Researcher: The target is a bacterial hydrogenase maturation protease: MSSPTALSKPVLVVCIGNALIADDGVGVAIFERLSALALPAHVEVKRVGVAGLALLDEMNGEDTLIVVDAVRLGAAPGTIHVLEWDELPEREGRPVSVHGIGVQQVVELGRCLYPERTPRHVVLVGVEGTCFNRLGEGLSAEVEEAVEGAKNAVLDCARRSAG

The starting design is a 72-residue minibinder: PRSGIFTAFEDDRFLITVKYEFNEDLNLYVYMEILIDKWTGKEFIIAYDLYTEEELKEVLKELEVIIEKMRQ

The two are predicted to dock like this:
Amino acid sequence: MSSPTALSKPVLVVCIGNALIADDGVGVAIFERLSALALPAHVEVKRVGVAGLALLDEMNGEDTLIVVDAVRLGAAPGTIHVLEWDELPEREGRPVSVHGIGVQQVVELGRCLYPERTPRHVVLVGVEGTCFNRLGEGLSAEVEEAVEGAKNAVLDCARRSAG
Amino acid sequence: PRSGIFTAFEDDRFLITVKYEFNEDLNLYVYMEILIDKWTGKEFIIAYDLYTEEELKEVLKELEVIIEKMRQ
């Protein structure tokens, strides 16, 4: 039954991060929460380690891309940011996500190589982290407490994009 | 520990190189994907991560599928 799905604008959620590296694992934690849900048919959730070619391959004509990642923007740890991608050029020279500018360049690459597959609307749902370089450590308490709220922010973004 | 470097994609404009190397201090592989826009000469790291050996094997296996699609 494709008719109900065809009425909604497709949304791709990409959760980025590495569970082995402290707060860099927040995207994985959010992915696990989202994957346990019965998501609307127009919403697809994927996990990638870091953007790159895997992200390029995952984009398949969705209208909206929601990127979920750890960020370092100077707010208190566990702060949840929801940022429109169009606003990011004003922050040139300062990375928004811990993984840097790679996601932005992959989206730009997709717009050049595969314009029909690349979403026009991109949103970052970022969780402020404190530790990104310690092996074997789980999320900090503040970041762990933020996981549920970040999951809800992703769902809110996905629902708004459907309409 | 092993290392590798190879071209994942190249056309008249873009060159994408994949590089990985075992880091003994971290006991992990450092993995990178590098995009060069040949028209501007600008270079960008589009993927950077740390992987266990098992994770790297899975990433490289998935990457082979992606590269083959891009060549079609």

How does it sit?

Modeller: Binder I16, L63, I66 and M70 surround target L53, whose backbone hydrogen-bonds to binder E33. Binder F9 and F14 rest against target L113. On the binder's fourth strand, I46 pairs backbones with target G52, and D49 hydrogen-bonds to target N18. All structures and binding changes here come from a model's predictions, not from measurement.

Researcher: Might editing the binder to L26E/E55A weaken binding?

Modeller: Yes, far poorer binding is expected. Loop residue L26 only grazed target L135; the glutamate forms a salt bridge with target R72, and the binder sits differently. Position 55 has no lasting contact either way. A new salt bridge need not mean a better interface.

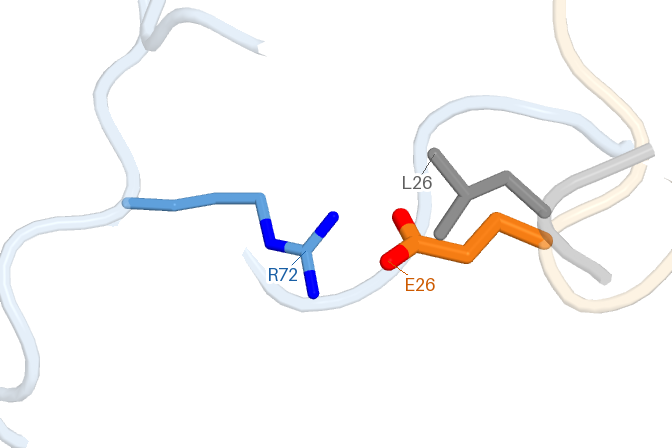
L26E near target R72, with the old binder laid onto the new pose, the old side chain gray, the new orange and target residues blue. Throughout, dashed lines are the polar contacts of just the one model drawn; the text counts only contacts that most of the models share.

Researcher: Does Y51V bind less or more avidly than the start?

Modeller: More avidly, by prediction, so it becomes the reference, the design that edits build on. Neither residue holds a steady contact from this fourth-strand position, but binder Y31 now meets target V50. The smaller side chain may help its neighbours settle.

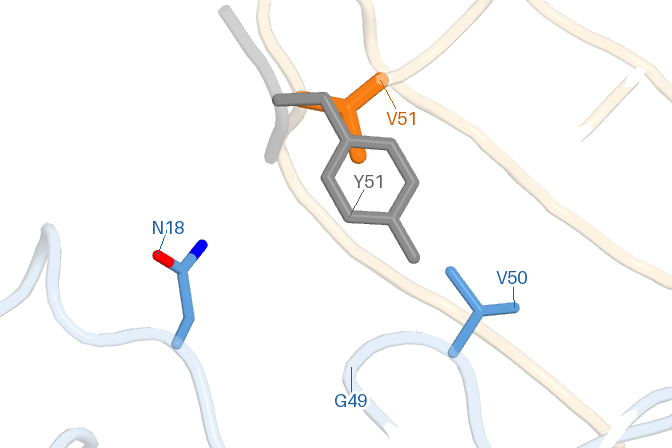
Y51V with target N18, G49 and V50.

Researcher: Does I66L/M70L bind more tightly or more loosely?

Modeller: More loosely, the model predicts. In the binder's helix, position 66 still touches target L53 and D57, but 70 leaves L53 for packing and a backbone hydrogen bond with target Y114. That trade may be unfavorable, though neither edit is isolated.

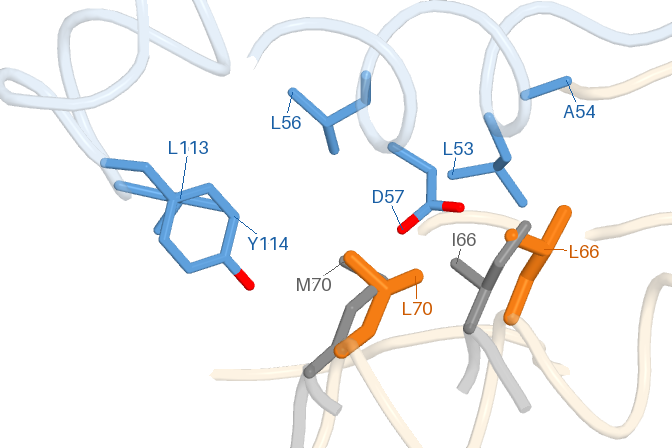
I66L/M70L with target L53, D57 and Y114.

Researcher: Suppose F44Y/A47G were present. Would this be a poorer binder?

Modeller: No, it should be about as good, and the reference stays. On the fourth strand, either ring at 44 lies against target Q105, and 47 only skims the target before and after. Binder V59 gains contact with target V50.

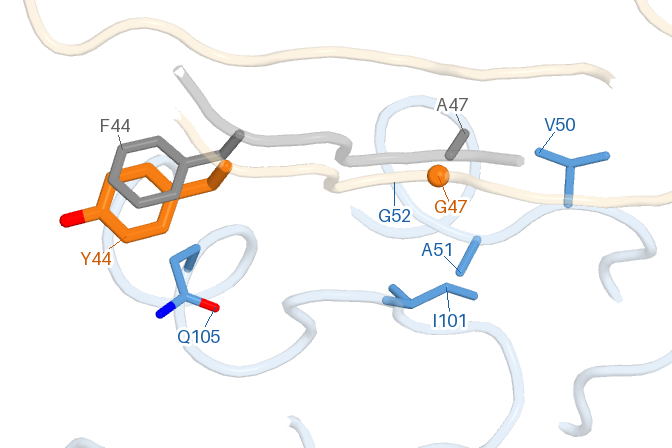
F44Y/A47G with target A51, I101 and Q105.

Researcher: Might R13I/E33M bind more poorly?

Modeller: Yes, far poorer binding is expected, with no reliable placement. Loop residue R13 merely brushed target C112, whereas E33, on the third strand, bonded to the backbone of target L53. Methionine is a poor substitute for that polar group, the likelier cause.

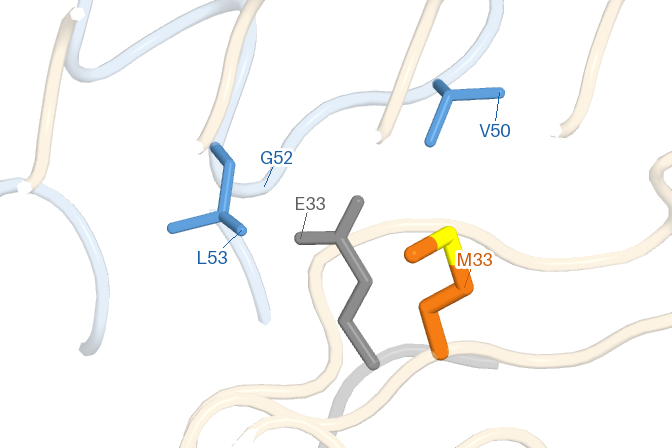
E33M laid onto the earlier pose, with target V50, G52 and L53.

Researcher: Is F14V a less or more avid binder?

Modeller: Far less avid, by prediction. From the second strand, phenylalanine covered target L109, C112 and L113; valine scarcely reaches L109. This hydrophobic patch seems to need a large side chain.

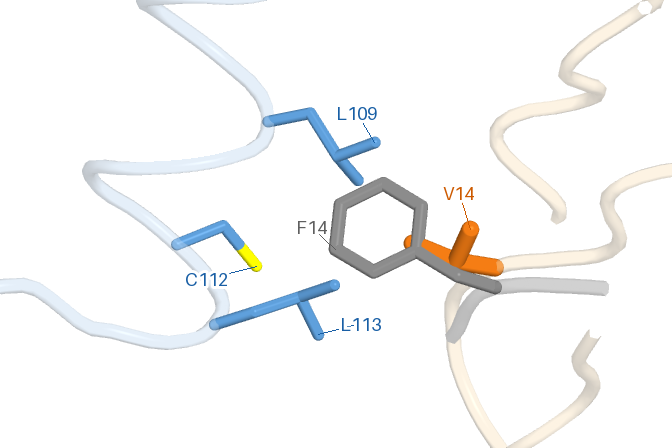
F14V with target L109, C112 and L113.

Researcher: Does E43V/I45P tighten or loosen binding?

Modeller: It is predicted to tighten it, and joins Y51V in the reference. Position 43 makes no steady contact either way. I45 grazed target I101 and G102, while proline rests on target G93. Binder I46 switches its backbone bond from target G52 to G102, and binder E33 gains contact with target A51 and a bond to the G52 backbone. Proline restricts the backbone and may reshape the fourth strand, but the edits share the credit.

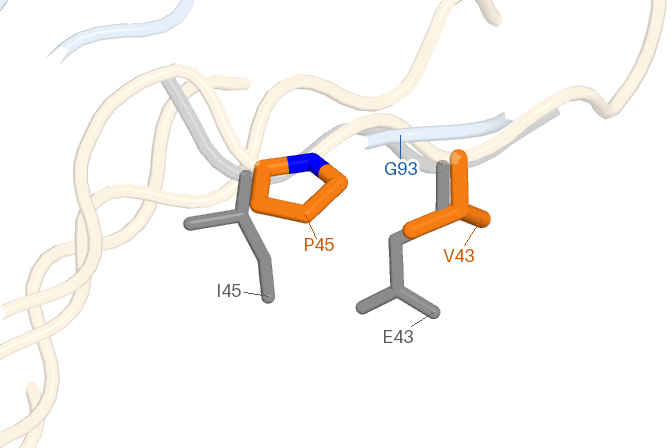
E43V/I45P with target G93.

Researcher: Suppose E33Y/E55M were added. Would binding suffer?

Modeller: Yes, severely in the model, which cannot place the binder with confidence. Helix residue E55 hardly touched target N18 and L20, but E33 bonded to the backbones of target G52 and L53. A bulky ring probably cannot replace that carboxylate.

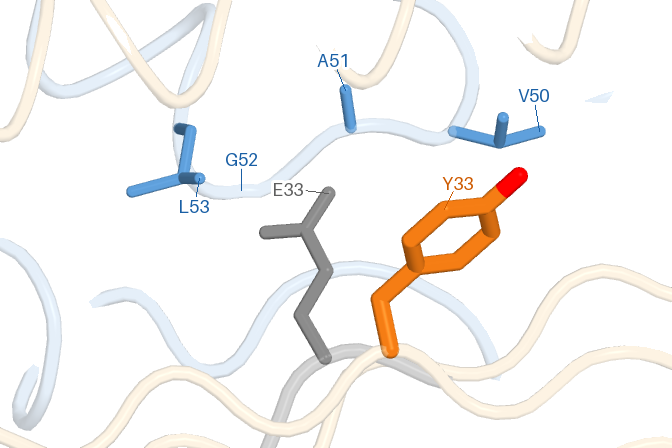
E33Y laid onto the earlier pose, with target A51, G52 and L53.

Researcher: Might I16V/K19D be a weaker binder?

Modeller: Yes, weaker binding is expected. On the second strand, the shorter valine still meets target L53, and neither residue at 19 has a steady partner. Binder I46 shifts its packing from target Q105 to G52, and binder V59 loses target A51. Either edit could be responsible.

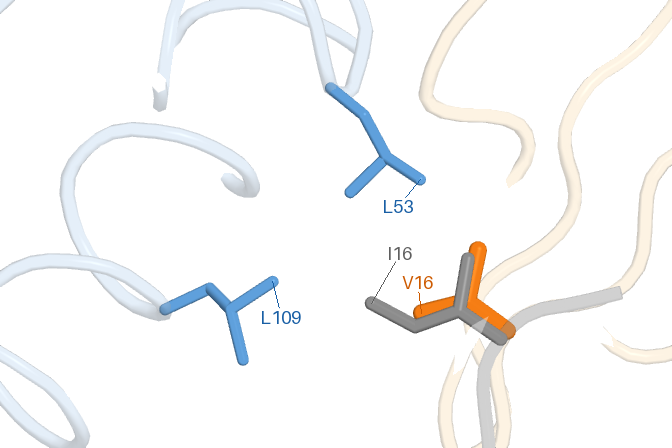
I16V with target L53 and L109.

Researcher: Does V65K bind less or more avidly?

Modeller: Less avidly, by prediction, although neither residue at this helix position steadily touches the target. Binder E33 loses target A51 and G52, and binder I46 bonds to target G52 again instead of G102. This return to the earlier pairing suggests an indirect effect.

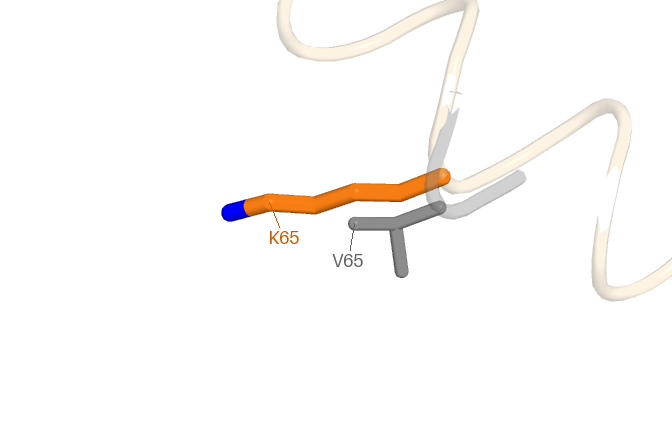
V65K, with no target residue close enough to draw.

Researcher: Would T17I/F44Y hold more tightly or more loosely?

Modeller: More loosely, as modelled. Position 17, on the second strand, remains without a steady contact, and 44 keeps target Q105. Binder P45 gains target I101, but binder E33 and I46 revert to the earlier pairing.

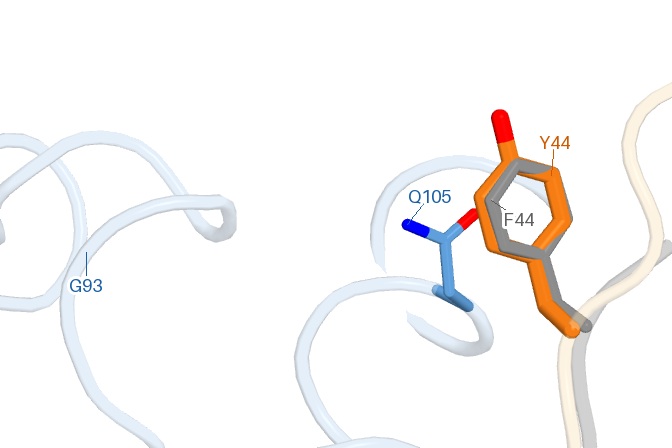
F44Y with target G93 and Q105.

Researcher: Suppose A47G came alone. Would the binder be poorer?

Modeller: Yes, it should be. Alanine lightly touched target V50, G52, G100 and I101; glycine brushes only the first two. Binder I46 and Y48 lose their backbone bonds to target G102 and G100, and binder V51 loses target V50. Glycine's flexibility may unsettle the arrangement that came with E43V/I45P, which would fit its being tolerated earlier alongside F44Y.

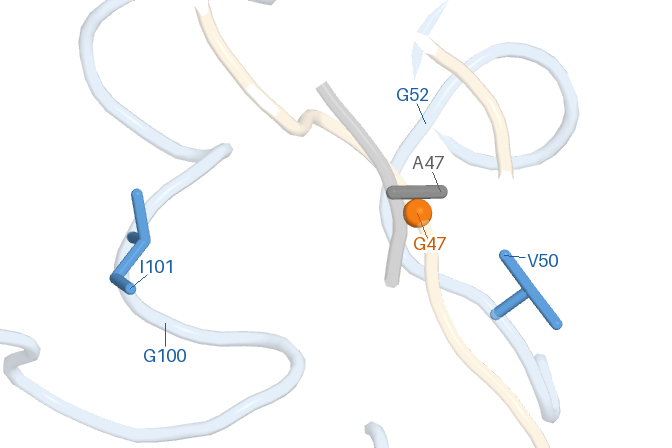
A47G with target V50, G52, G100 and I101.

Researcher: Might V30E/F44Y bind more poorly?

Modeller: Yes, poorer binding is expected. Third-strand position 30 has no lasting contact before or after, and tyrosine meets target Q105 as phenylalanine did. The earlier pairing returns, though which edit prompts it is unclear.

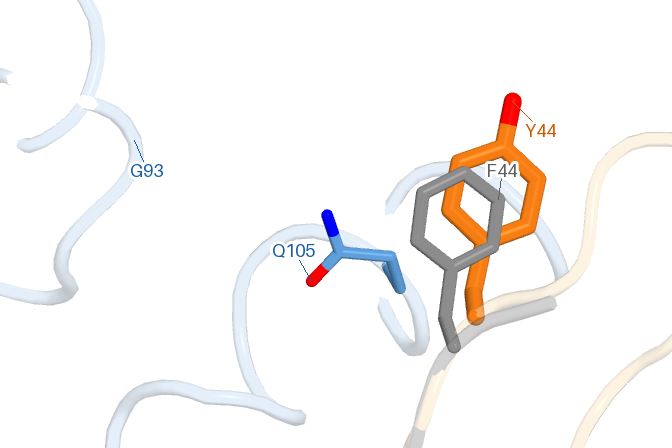
F44Y beside target G93 and Q105.

Researcher: Is F44Y/V59I less or more avid?

Modeller: Less avid, the model predicts. Position 44 keeps target Q105, but where helix residue V59 fitted against target V50 and A51, isoleucine only grazes V50. The earlier pairing returns, and binder E62 lies near the like-charged target E58. Extra bulk at 59 may fit badly, though F44Y could contribute.

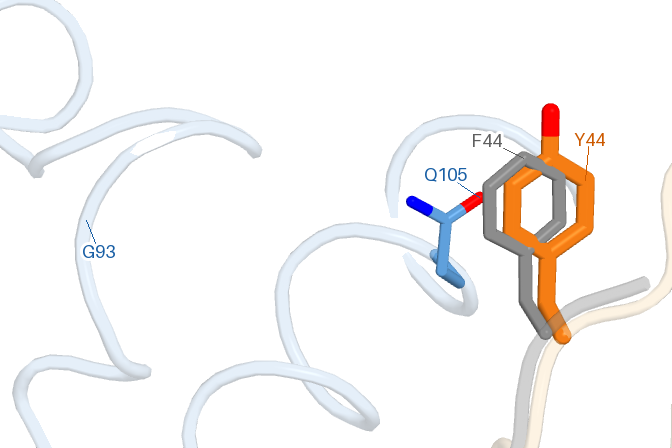
F44Y, with target G93 and Q105 drawn.

Researcher: Does N23D bind more tightly or more loosely?

Modeller: More loosely, by prediction. This second-strand position has no steady contact as either amide or acid. The earlier pairing reappears, but the contacts do not explain why.

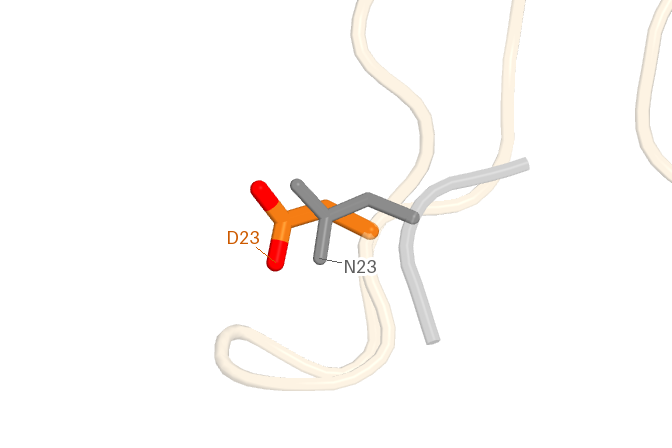
N23D, with no target residue near enough to show.

Researcher: Suppose D49L were present. Would binding be poorer?

Modeller: Yes, it should be far poorer. On the fourth strand, aspartate hydrogen-bonded to target N18 and lay against both N18 and V50; leucine keeps only V50. The polar contact apparently outweighs any repulsion from nearby target D24.

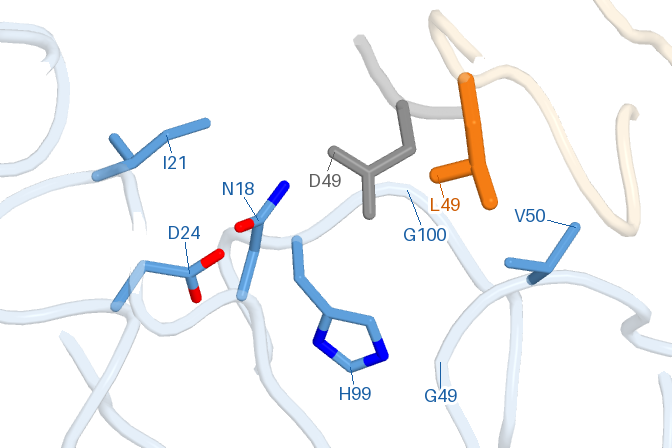
D49L with target N18, D24 and V50.

Researcher: Might Y48L/M70D weaken binding?

Modeller: Yes, much weaker binding is expected. Position 48 loses its backbone bond to target G100 and just brushes target V98. Aspartate at 70 gives up target L53, a hydrophobic partner ill suited to a charge. The earlier pairing returns, and new contacts from binder L28 and D49 to target I21 and H99 do not appear to compensate.

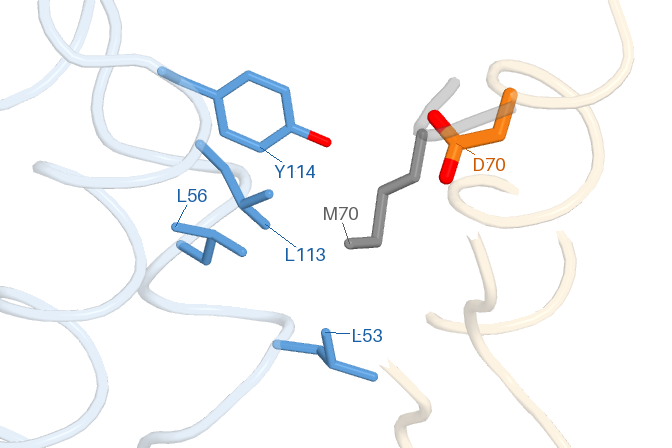
M70D with target L53, L56, L113 and Y114.

Researcher: Does E33R bind less or more avidly?

Modeller: Far less avidly, by prediction, with no dependable pose. Glutamate can accept hydrogen bonds from the backbone at target G52 and L53, where a helix begins and negative charge is generally favored. Arginine is longer, positive and a donor, so probably cannot serve.

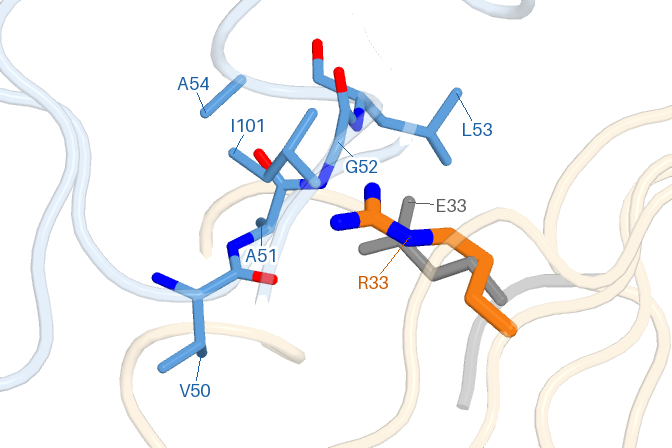
E33R laid onto the earlier pose, with target A51, G52 and L53.

Researcher: Which design is best overall?

Modeller: Y51V/E43V/I45P, which has a confidently modelled interface and is predicted to bind far better than the start: PRSGIFTAFEDDRFLITVKYEFNEDLNLYVYMEILIDKWTGKVFPIAYDLVTEEELKEVLKELEVIIEKMRQ

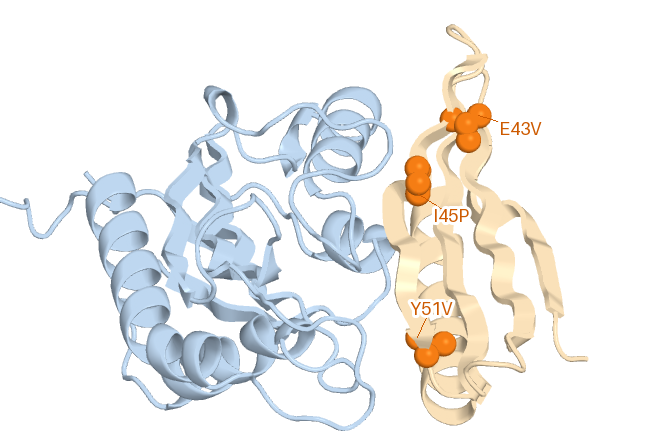
The final complex, with the target pale blue, the binder pale orange and side chains changed from the start as orange spheres.

Researcher: What does this target want from a binder?

Modeller: The predictions favor glutamate at binder 33 for the backbone of target G52 and L53, aspartate at 49 for target N18, and a large hydrophobic ring at 14 for target L109, C112 and L113. They favor keeping binder I16, L63, I66 and M70 as a nonpolar shell around target L53, and binder V59 against target V50 and A51, though no single edit isolates these.

On the binder's fourth strand, they favor valine at 51, V43 with P45, and alanine over glycine at 47, with I46 and Y48 pairing to the backbone of target G102 and G100. They disfavor replacing either acidic anchor, shrinking F14, or adding charge as in V65K and N23D: even positions without a target contact can disturb the modelled pairing.